The target is the UPF0102 protein X474_05150 from Desulfarculaceae.

Target sequence: MAGRIPQKRGTLAEKWVAAQLIKAGYTIEATNRRLGGGEIDIICLDGPVLVFLEVKSRSRNQYGLPEEAVDQHKRARLINAATAYLAQREGPVPLCRFDVAAVQMEQGRPQALRLIKDAFRPGD

Starting nanobody, numbered sequentially along the chain: QVQLQESGGGLVQAGGSLRLSCAASGNTSNILYSGWYRQAPGKEREFVAGIFNIFTKYADSVKGRFTISRDNAKNTVYLQMNSLKPEDTAVYYCAAKLWGGSGYYWGQGTQVTVSS

Here is the predicted structure of the unmutated complex.
């Protein structure tokens, strides 16, 4: 638990976010899905909307709030992963959205969640 | 808004081949999904094949015989239909869904008739 160990790909933050989403009435469909050359941290349903969620965390020892923007390379990988997931998914193509969960960590524990809905849109 | 126009239907004997085309115009860069559906007389419209970028999906009844593909430069999606059977007879419709869109856009349909 020393501060020298990099935070793993948000495993603690991801599990905590999933719990918060369930409490808020979301349905978790998948976590940590690796496909299409990328990885999606959480895939969930916000009512009828299928949400592809990126979890970002930052500890108290760092400047500022967790970075909310998703750079263009990461966007491309997320879009490819989402399209691969949709091709495997049963049923009609749902309304889809890409969100960011910004998690503030303190002393290795998640403290606050800010959900940025519709954080980016593919193609433009 | 996207407009879709199918072409390439016709009459063909069983065992033959046809290629359908679906030309898209309008906001084509925002297309998430393109697909082919068909409706035989007295039946409901059913899924045939779909494409999400490079990833494809097929109905069990057409796997191995039909191939969906896309030409981004022409904004056109194709359905190559091989080893056609009389039960493939239907009106074939092209469909598309945009990112962030709640519904599908549909073409007018093209008739495919497979004689025995």
């Amino acid at each position: 638990m020393a501060g020298r160990i990099p935070q793993k790909r948000g495993t603690l933050a991801e599990k905590w976010v999933a719990a918060q989403l369930i409490k808020a009435g979301y349905t978790i469909e998948a976590t940590n899905r690796r496909l299409g050359g990328g990885e999606i941290d959480i895939i969930c349903l916000d009512g009828p909307v299928l949400v592809f969620l990126e979890v970002k965390s930052r500890s108290r020892n760092q400047y500022g709030l967790p970075e909310e923007a998703v750079d263009q390379h990461k966007r491309a990988r997320l879009i490819n992963a989402a399209t691969a997931y949709l091709a495997q998914r049963e049923g009609p193509v749902p309304l889809c959205r890409f969100d960011v969960a910004a998690v503030q960590m303190e002393q290795g524990r998640p403290q606050a969640l800010r959900l940025i809905k519709d954080a980016f849109r593919p193609g433009d | 808004q996207v407009q879709l126009q199918e072409s390439g239907g016709g009459l063909v004997q069983a065992g033959g081949s046809l290629r359908l085309s679906c030309a898209a115009s309008g906001n084509t860069s925002n297309i998430l999904y393109s697909g082919w559906y068909r409706q035989a007389p007295g039946k409901e419209r059913e899924f045939v094949a779909g494409i999400f970028n490079i990833f494809t999906k097929y109905a069990d009844s057409v796997k191995g015989r039909f191939t969906i593909s896309r030409d981004n430069a022409k904004n056109t999606v194709y359905l190559q239909m091989n080893s056609l059977k009389p039960e493939d007879t239907a009106v074939y419709y092209c469909a598309a869904k945009l990112w962030g869109g709640s519904g599908y856009y549909w073409g007018q349909g093209t008739q495919v008739t497979v004689s025995s």

Every structure and outcome here is a computed prediction of the interface, and none is a laboratory measurement.

## Step 1: Y104V

Y104V, in the binder's CDR3, is predicted to boost binding and becomes the current lead. Tyr104 lies against target Val93 and hydrogen-bonds to its backbone, whereas the smaller valine only grazes target Leu95. Elsewhere, binder Asn30 gains contact with target Arg121 and Gly123, and binder Leu32 trades target Leu86 for Val93. Since position 104 itself loses contact, the benefit may come from letting the loops settle differently.

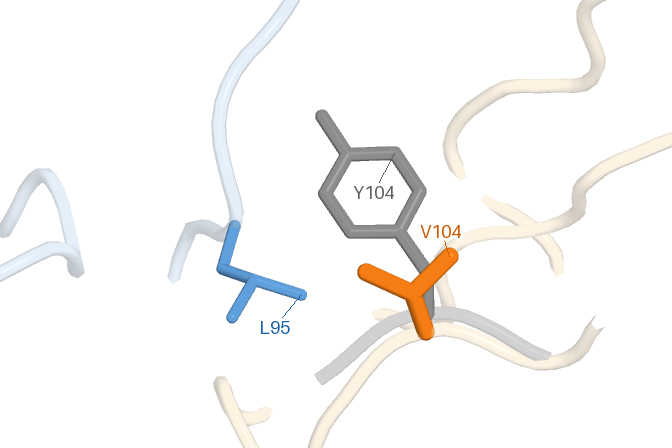
Y104V near target Leu95, with the old binder overlaid on the new pose, the old side chain gray, the new one orange and target residues blue. In every panel, a dashed line is a polar contact in that particular model; the text goes by what most predictions agree on, which may be fewer bonds.

## Step 2: G100S

The predicted effect of G100S is strongly negative. Gly100 in CDR3 forms a backbone-to-backbone hydrogen bond with Cys96, on a target strand, while serine holds no lasting contact. The Asn30 contacts gained in step 1 also disappear. Glycine allows a close approach and unusual backbone angles, either of which this pairing may need.

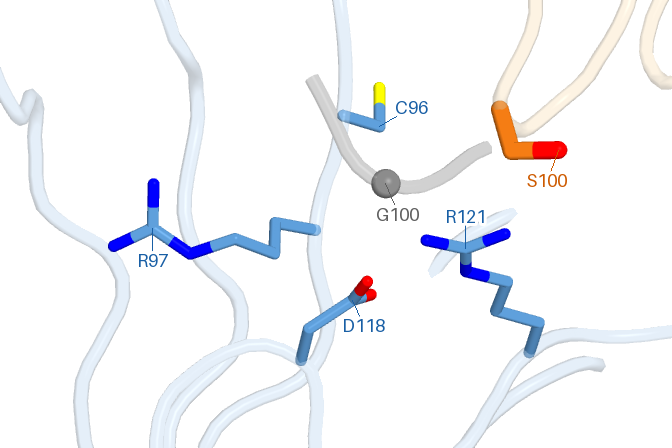
G100S with target Cys96, Arg97, Asp118 and Arg121.

## Step 3: G101K and G103Y

Together, the CDR3 mutations G101K and G103Y rank worse than the current lead. Gly101 also bonds to the backbone of target Cys96, but lysine merely brushes target Leu95. Tyr103 gives up the faint contact that glycine has with Leu95. The lost backbone bond is a plausible cause, although the two mutations cannot be separated here.

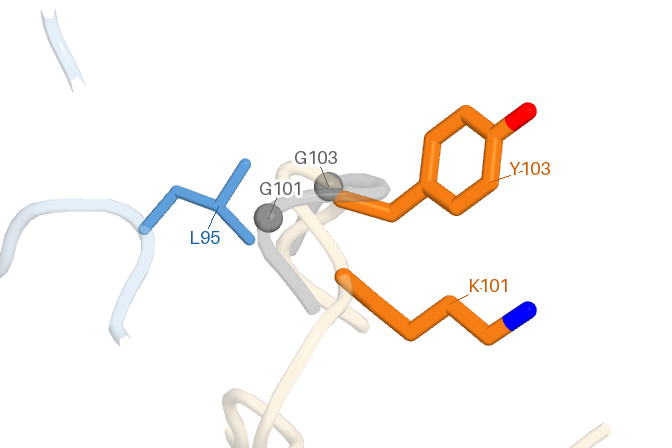
G101K and G103Y near target Leu95, with the old binder overlaid on the new pose.

## Step 4: F52L and G103Y

Pairing F52L with G103Y is predicted to be very damaging. In CDR2, binder Phe52 covers target Leu86, Ala87 and Val93, a nonpolar patch where a helix meets a loop. Leucine reaches only Thr83 and Leu86 on the helix. Tyr103 stays marginal at target Leu95, and binder Gly101 loses its bond to Cys96. Either mutation could contribute.

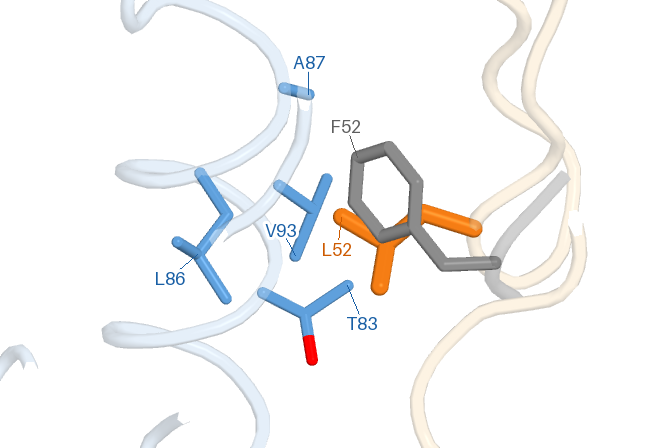
F52L with target Thr83, Leu86, Ala87 and Val93.

## Step 5: F52D

F52D ranks far worse, and the variant has no reliable predicted pose. Aspartate replaces the ring on target Leu86, Ala87 and Val93 with a short, charged group. Burying that charge against nonpolar side chains would be costly, which probably explains the result.

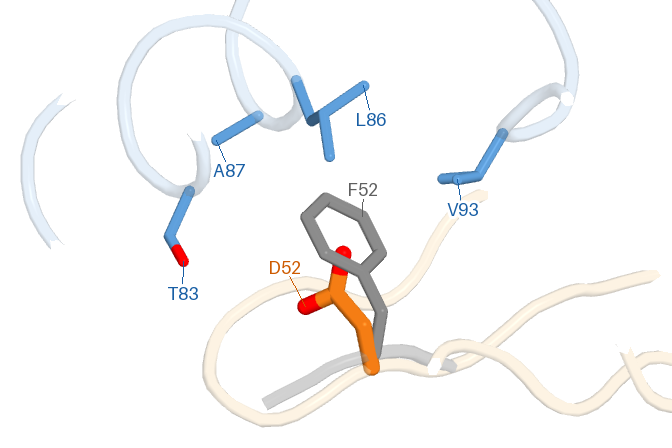
F52D overlaid on the earlier design's pose, with target Thr83, Leu86, Ala87 and Val93.

## Step 6: L32I

L32I, in CDR1, is predicted to diminish binding sharply. Leu32 touches both Val93 and Cys96 of the target, and isoleucine keeps only Cys96. The two side chains have the same size and similar hydrophobicity, so shape is the likely issue: isoleucine branches closer to the backbone and may fit this spot poorly.

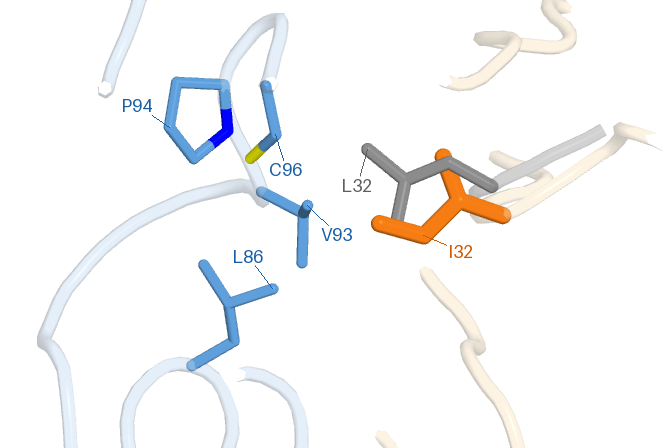
L32I with target Leu86, Val93, Pro94 and Cys96.

## Step 7: Y33F

The CDR1 mutation Y33F is predicted to be advantageous, and this variant takes over as the current lead. Tyr33 rests on target Val93. Phenylalanine keeps that contact and adds Pro92, while binder Lys57 also comes to touch Val93. Removing a hydroxyl with no evident partner on the target may let the ring sit more comfortably on this nonpolar loop.

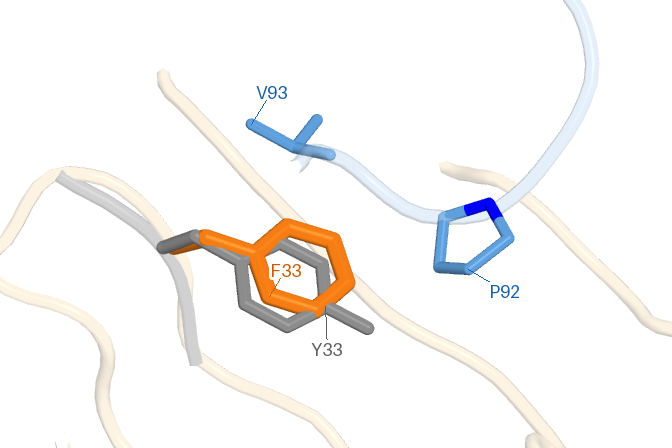
Y33F with target Pro92 and Val93.

## Step 8: F55Y and W99F

F55Y and W99F together have a negative predicted effect. In CDR2, Tyr55 keeps phenylalanine's contacts with target Thr83 and Ala87 and adds Ala84. In CDR3, Phe99 retains target Phe98, Arg121 and Pro122 but misses Cys96, which the larger tryptophan reaches. Binder Asn53 gains hydrogen bonds to the target helix, but the contacts added in step 7 are lost. Neither mutation can be singled out.

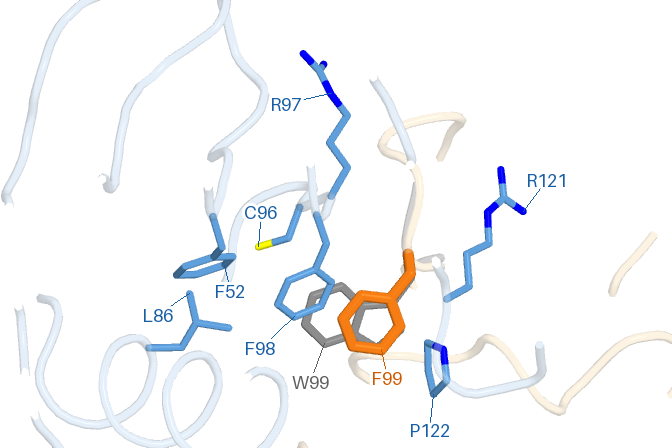
W99F with target Phe52, Leu86, Cys96, Arg97, Phe98, Arg121 and Pro122.

## Step 9: K57E

K57E is predicted to be severely harmful, leaving no trustworthy pose. Lys57 in CDR2 hydrogen-bonds to the backbone of target Leu86, Arg89 and Gly91, where the helix ends, and leans on Val93. Exposed carbonyl oxygens at a helix end favor a positively charged donor. Glutamate cannot donate those bonds and would probably be repelled.

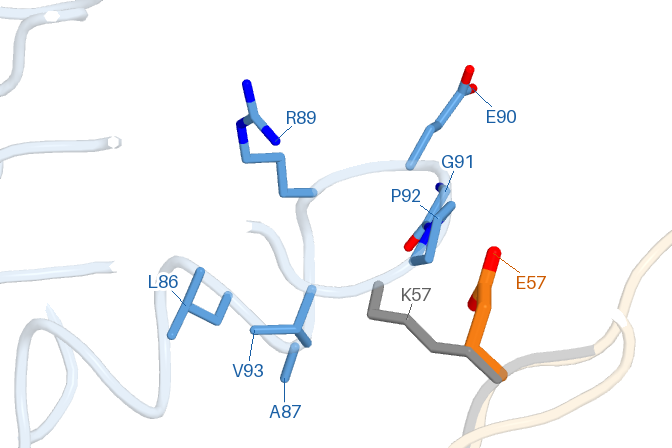
K57E overlaid on the earlier design's pose, with target Leu86, Ala87 and Arg89 through Val93.

## Step 10: S29N

S29N ranks about level with the current lead and is not kept. Ser29 in CDR1 has no persistent contact with the target, and asparagine just skims Gly123. Exchanging small polar residues at the rim of the interface appears to matter little.

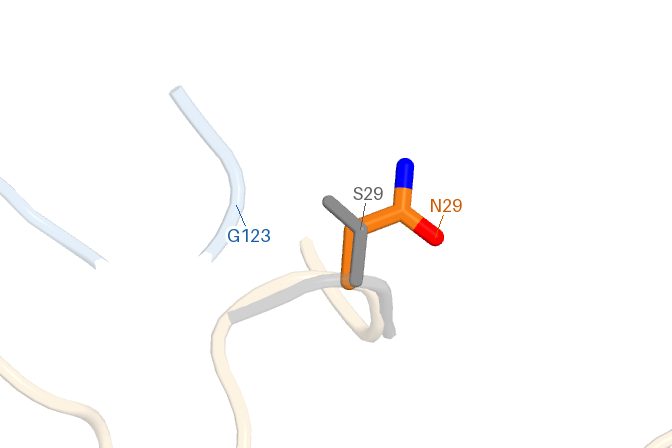
S29N near target Gly123.

## Step 11: K57R

K57R is predicted to be tolerated, without an advantage, so lysine stays. Arginine preserves the bonds to the backbone of target Leu86, Arg89 and Gly91, adds one to Ala87, and lies against Gly91 instead of Val93. Set beside K57E, this suggests that the site needs a long, positively charged donor and that either residue can serve.

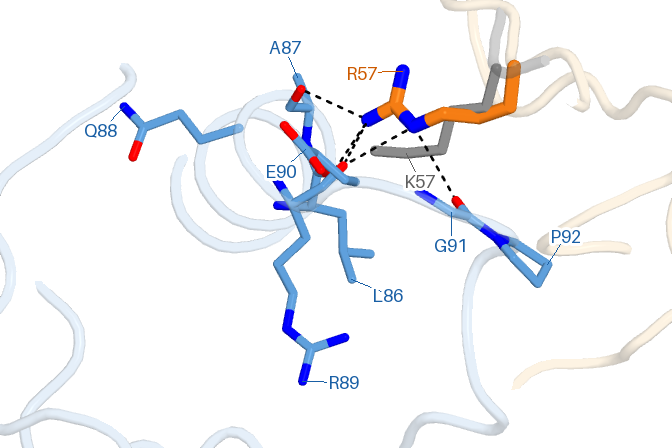
K57R with target Leu86 through Pro92.

## Step 12: F52Y

F52Y is predicted to be harmless but no improvement, and it is not carried forward. Tyrosine keeps contact with target Thr83 and Leu86 and forms a hydrogen bond to Thr83, while letting go of Ala87 and Val93. The new bond may offset the lost packing, or the aromatic ring itself may be what counts.

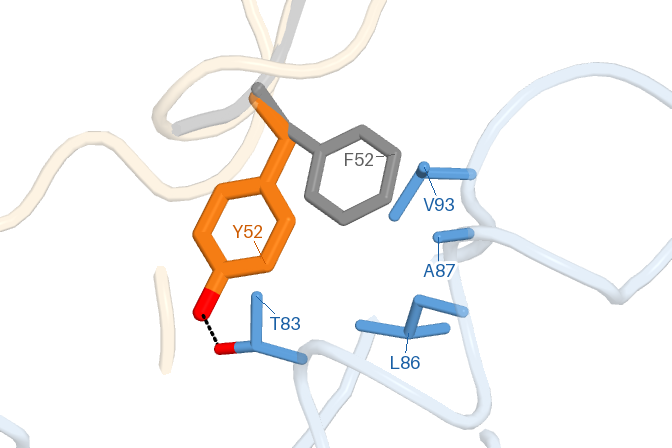
F52Y with target Thr83, Leu86, Ala87 and Val93.

## Step 13: W99Y and G101V

With W99Y and G101V, the design ranks much worse. Tyr99 keeps tryptophan's packing partners, adds target Arg97, and hydrogen-bonds to Asp118 and the backbone of Phe98 and Phe120. Val101, however, loses glycine's backbone bond to target Cys96 and only skims Leu95. The binder shifts, and its contacts with target Pro92 disappear. The lost backbone bond echoes step 3, though neither mutation is tested alone.

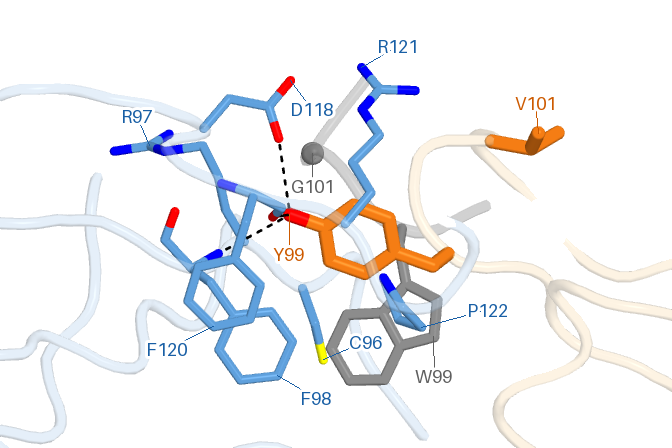
W99Y and G101V with target Cys96, Arg97, Phe98, Asp118 and Phe120 through Pro122.

## Step 14: F33V and K57R

The combination of F33V and K57R has a strongly negative predicted effect. Phe33 spans target Pro92 and Val93, whereas valine hardly reaches Val93. Arg57 now bonds only to the backbone of Arg89, and binder Phe47, in the framework, loses Pro92. Because K57R alone is neutral on the same lead, the missing ring at position 33 is the likelier cause.

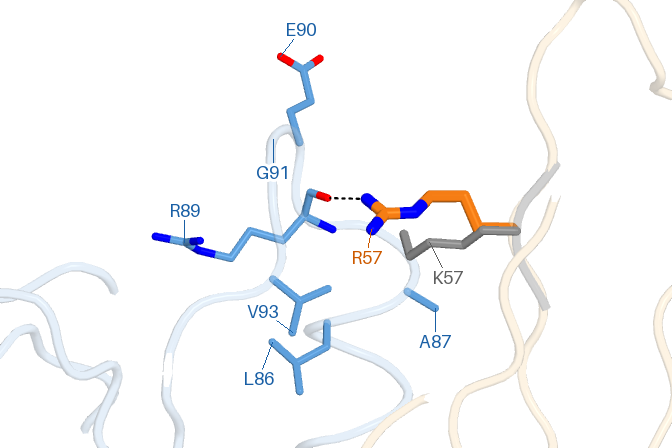
K57R with target Leu86, Ala87, Arg89, Glu90, Gly91 and Val93, the old binder overlaid on the new pose.

## Step 15: L32Y

L32Y is predicted to diminish binding. Tyrosine keeps leucine's contacts with target Val93 and Cys96 and adds hydrogen bonds to the backbone of Pro94 and Cys96. Binder Asn30 and Trp99 gain bonds too, but Phe33 loses target Pro92 and Val104 loses Leu95. The contacts do not clearly explain the drop. Taken with L32I, it suggests a site sensitive to side-chain shape.

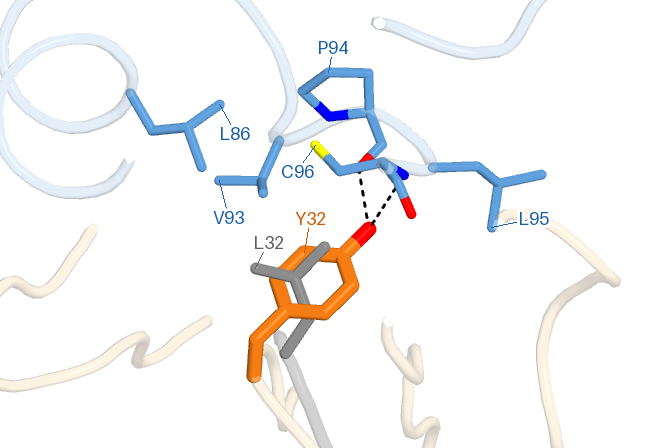
L32Y with target Leu86 and Val93 through Cys96.

## Step 16: N30V

N30V, in CDR1, ranks worse than the current lead. Asn30 lightly touches target Arg121, Pro122 and Gly123, and valine keeps only a faint contact with Pro122. Such light contacts explain little, but a polar amide may suit this stretch near the target's C-terminus better, since it can bond to the backbone as it does in step 1.

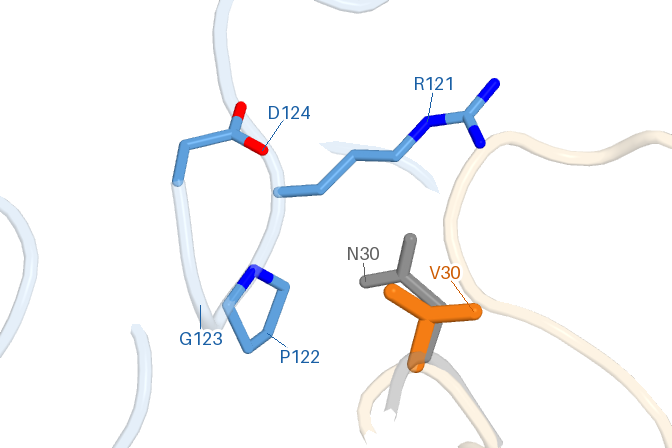
N30V with target Arg121 through Asp124.

## Step 17: F52L

On its own, F52L is predicted to be harmful, though less so than the pair in step 4, which was made on an earlier lead. Leucine holds target Thr83, Leu86 and Ala87 but not Val93, and binder Phe33 slips off Pro92. Tyrosine also gives up Val93 without a penalty, so the difference may lie in the broad aromatic face that leucine lacks.

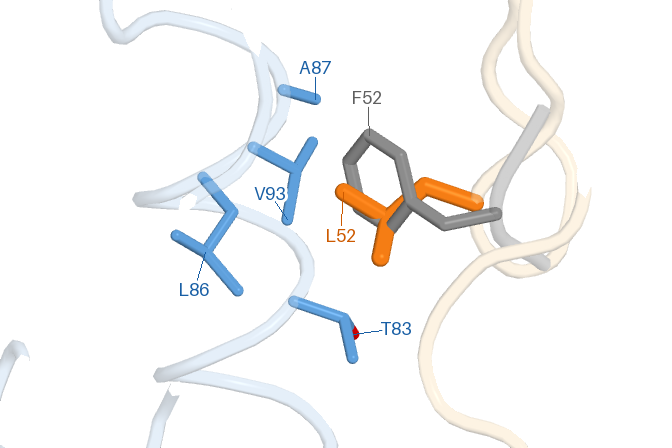
F52L beside target Thr83, Leu86, Ala87 and Val93.

## Step 18: K97R

K97R, in CDR3, is predicted to be highly damaging. Lys97 bonds to the backbone of target Val93 and lies against Leu95. Arginine keeps both interactions and adds bonding and packing with Pro94. However, binder Phe33 and Phe47 lose target Pro92, and Lys57 loses Val93. The bulkier guanidinium group may disturb the fit around this loop despite its own extra contacts.

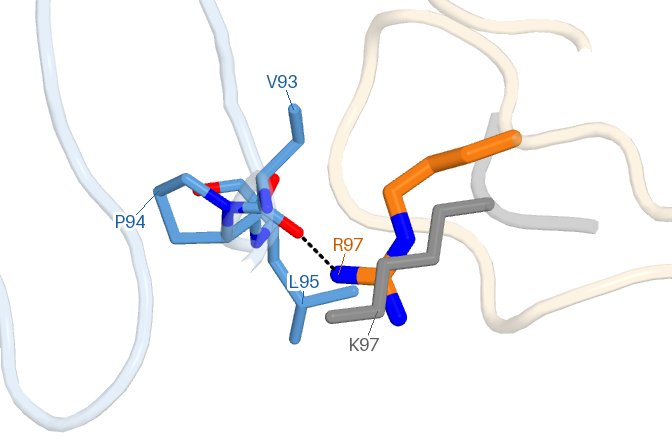
K97R with target Val93, Pro94 and Leu95.

## Step 19: S29I and S34M

S29I with S34M is predicted to be helpful, and the pair becomes the current lead. Neither CDR1 serine has a steady contact with the target. Ile29 now rests on target Gly123, while Met34 makes no lasting contact, so any effect it has is presumably indirect. Binder Leu32, Asn53 and Phe55 gain contacts along the target helix, although the contacts added in step 7 and that of Val104 with Leu95 fade. The credit belongs to the pair.

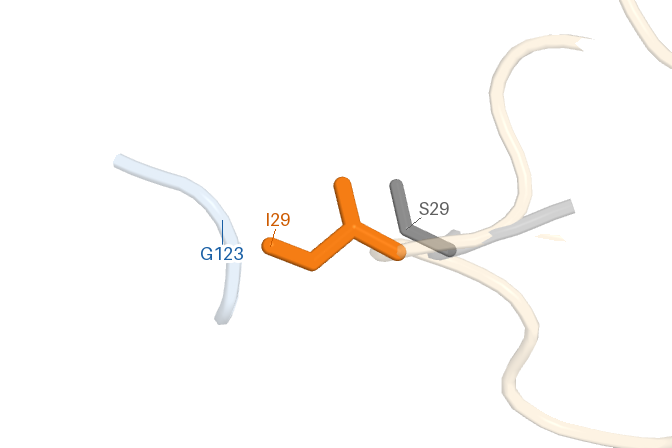
S29I near target Gly123.

## The resulting design

The best design overall comes from step 19 and carries S29I, Y33F, S34M and Y104V. It ranks far better than the starting nanobody, and its interface is predicted with confidence.

Its sequence is: QVQLQESGGGLVQAGGSLRLSCAASGNTINILFMGWYRQAPGKEREFVAGIFNIFTKYADSVKGRFTISRDNAKNTVYLQMNSLKPEDTAVYYCAAKLWGGSGVYWGQGTQVTVSS

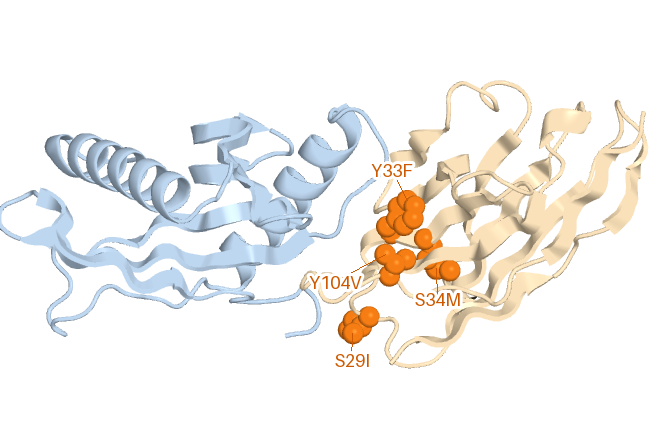
The whole final complex, with the target pale blue, the binder pale orange and the side chains that differ from the start as orange spheres.

## What this target wants from a binder

The predictions favor nonpolar cover over the target helix from Thr83 to Ala87 and over Pro92 and Val93. On the binder, that means an aromatic ring at 52, phenylalanine at 33 and leucine at 32, supported by Phe47 and Phe55. The backbone at the helix end favors lysine or arginine at binder position 57, whereas position 97, bonding to the backbone of target Val93, prefers lysine to arginine.

Along the target strand, the predictions favor binder Gly100 and Gly101 pairing with Cys96, and Trp99 lying against Phe98 and Pro122. Positions 99 and 101 are changed only in pairs, so their individual importance is less certain. At the rim, the preferred binder residues are asparagine at 30, valine rather than tyrosine at 104, and Ile29 together with Met34.

The changes to avoid are negative charge at binder positions 52 and 57, loss of the ring at 52 or probably 33, isoleucine or tyrosine at 32, and side chains on the glycines that pair with the strand. Extra hydrogen bonds alone are a poor guide, since several variants gain them and still rank worse.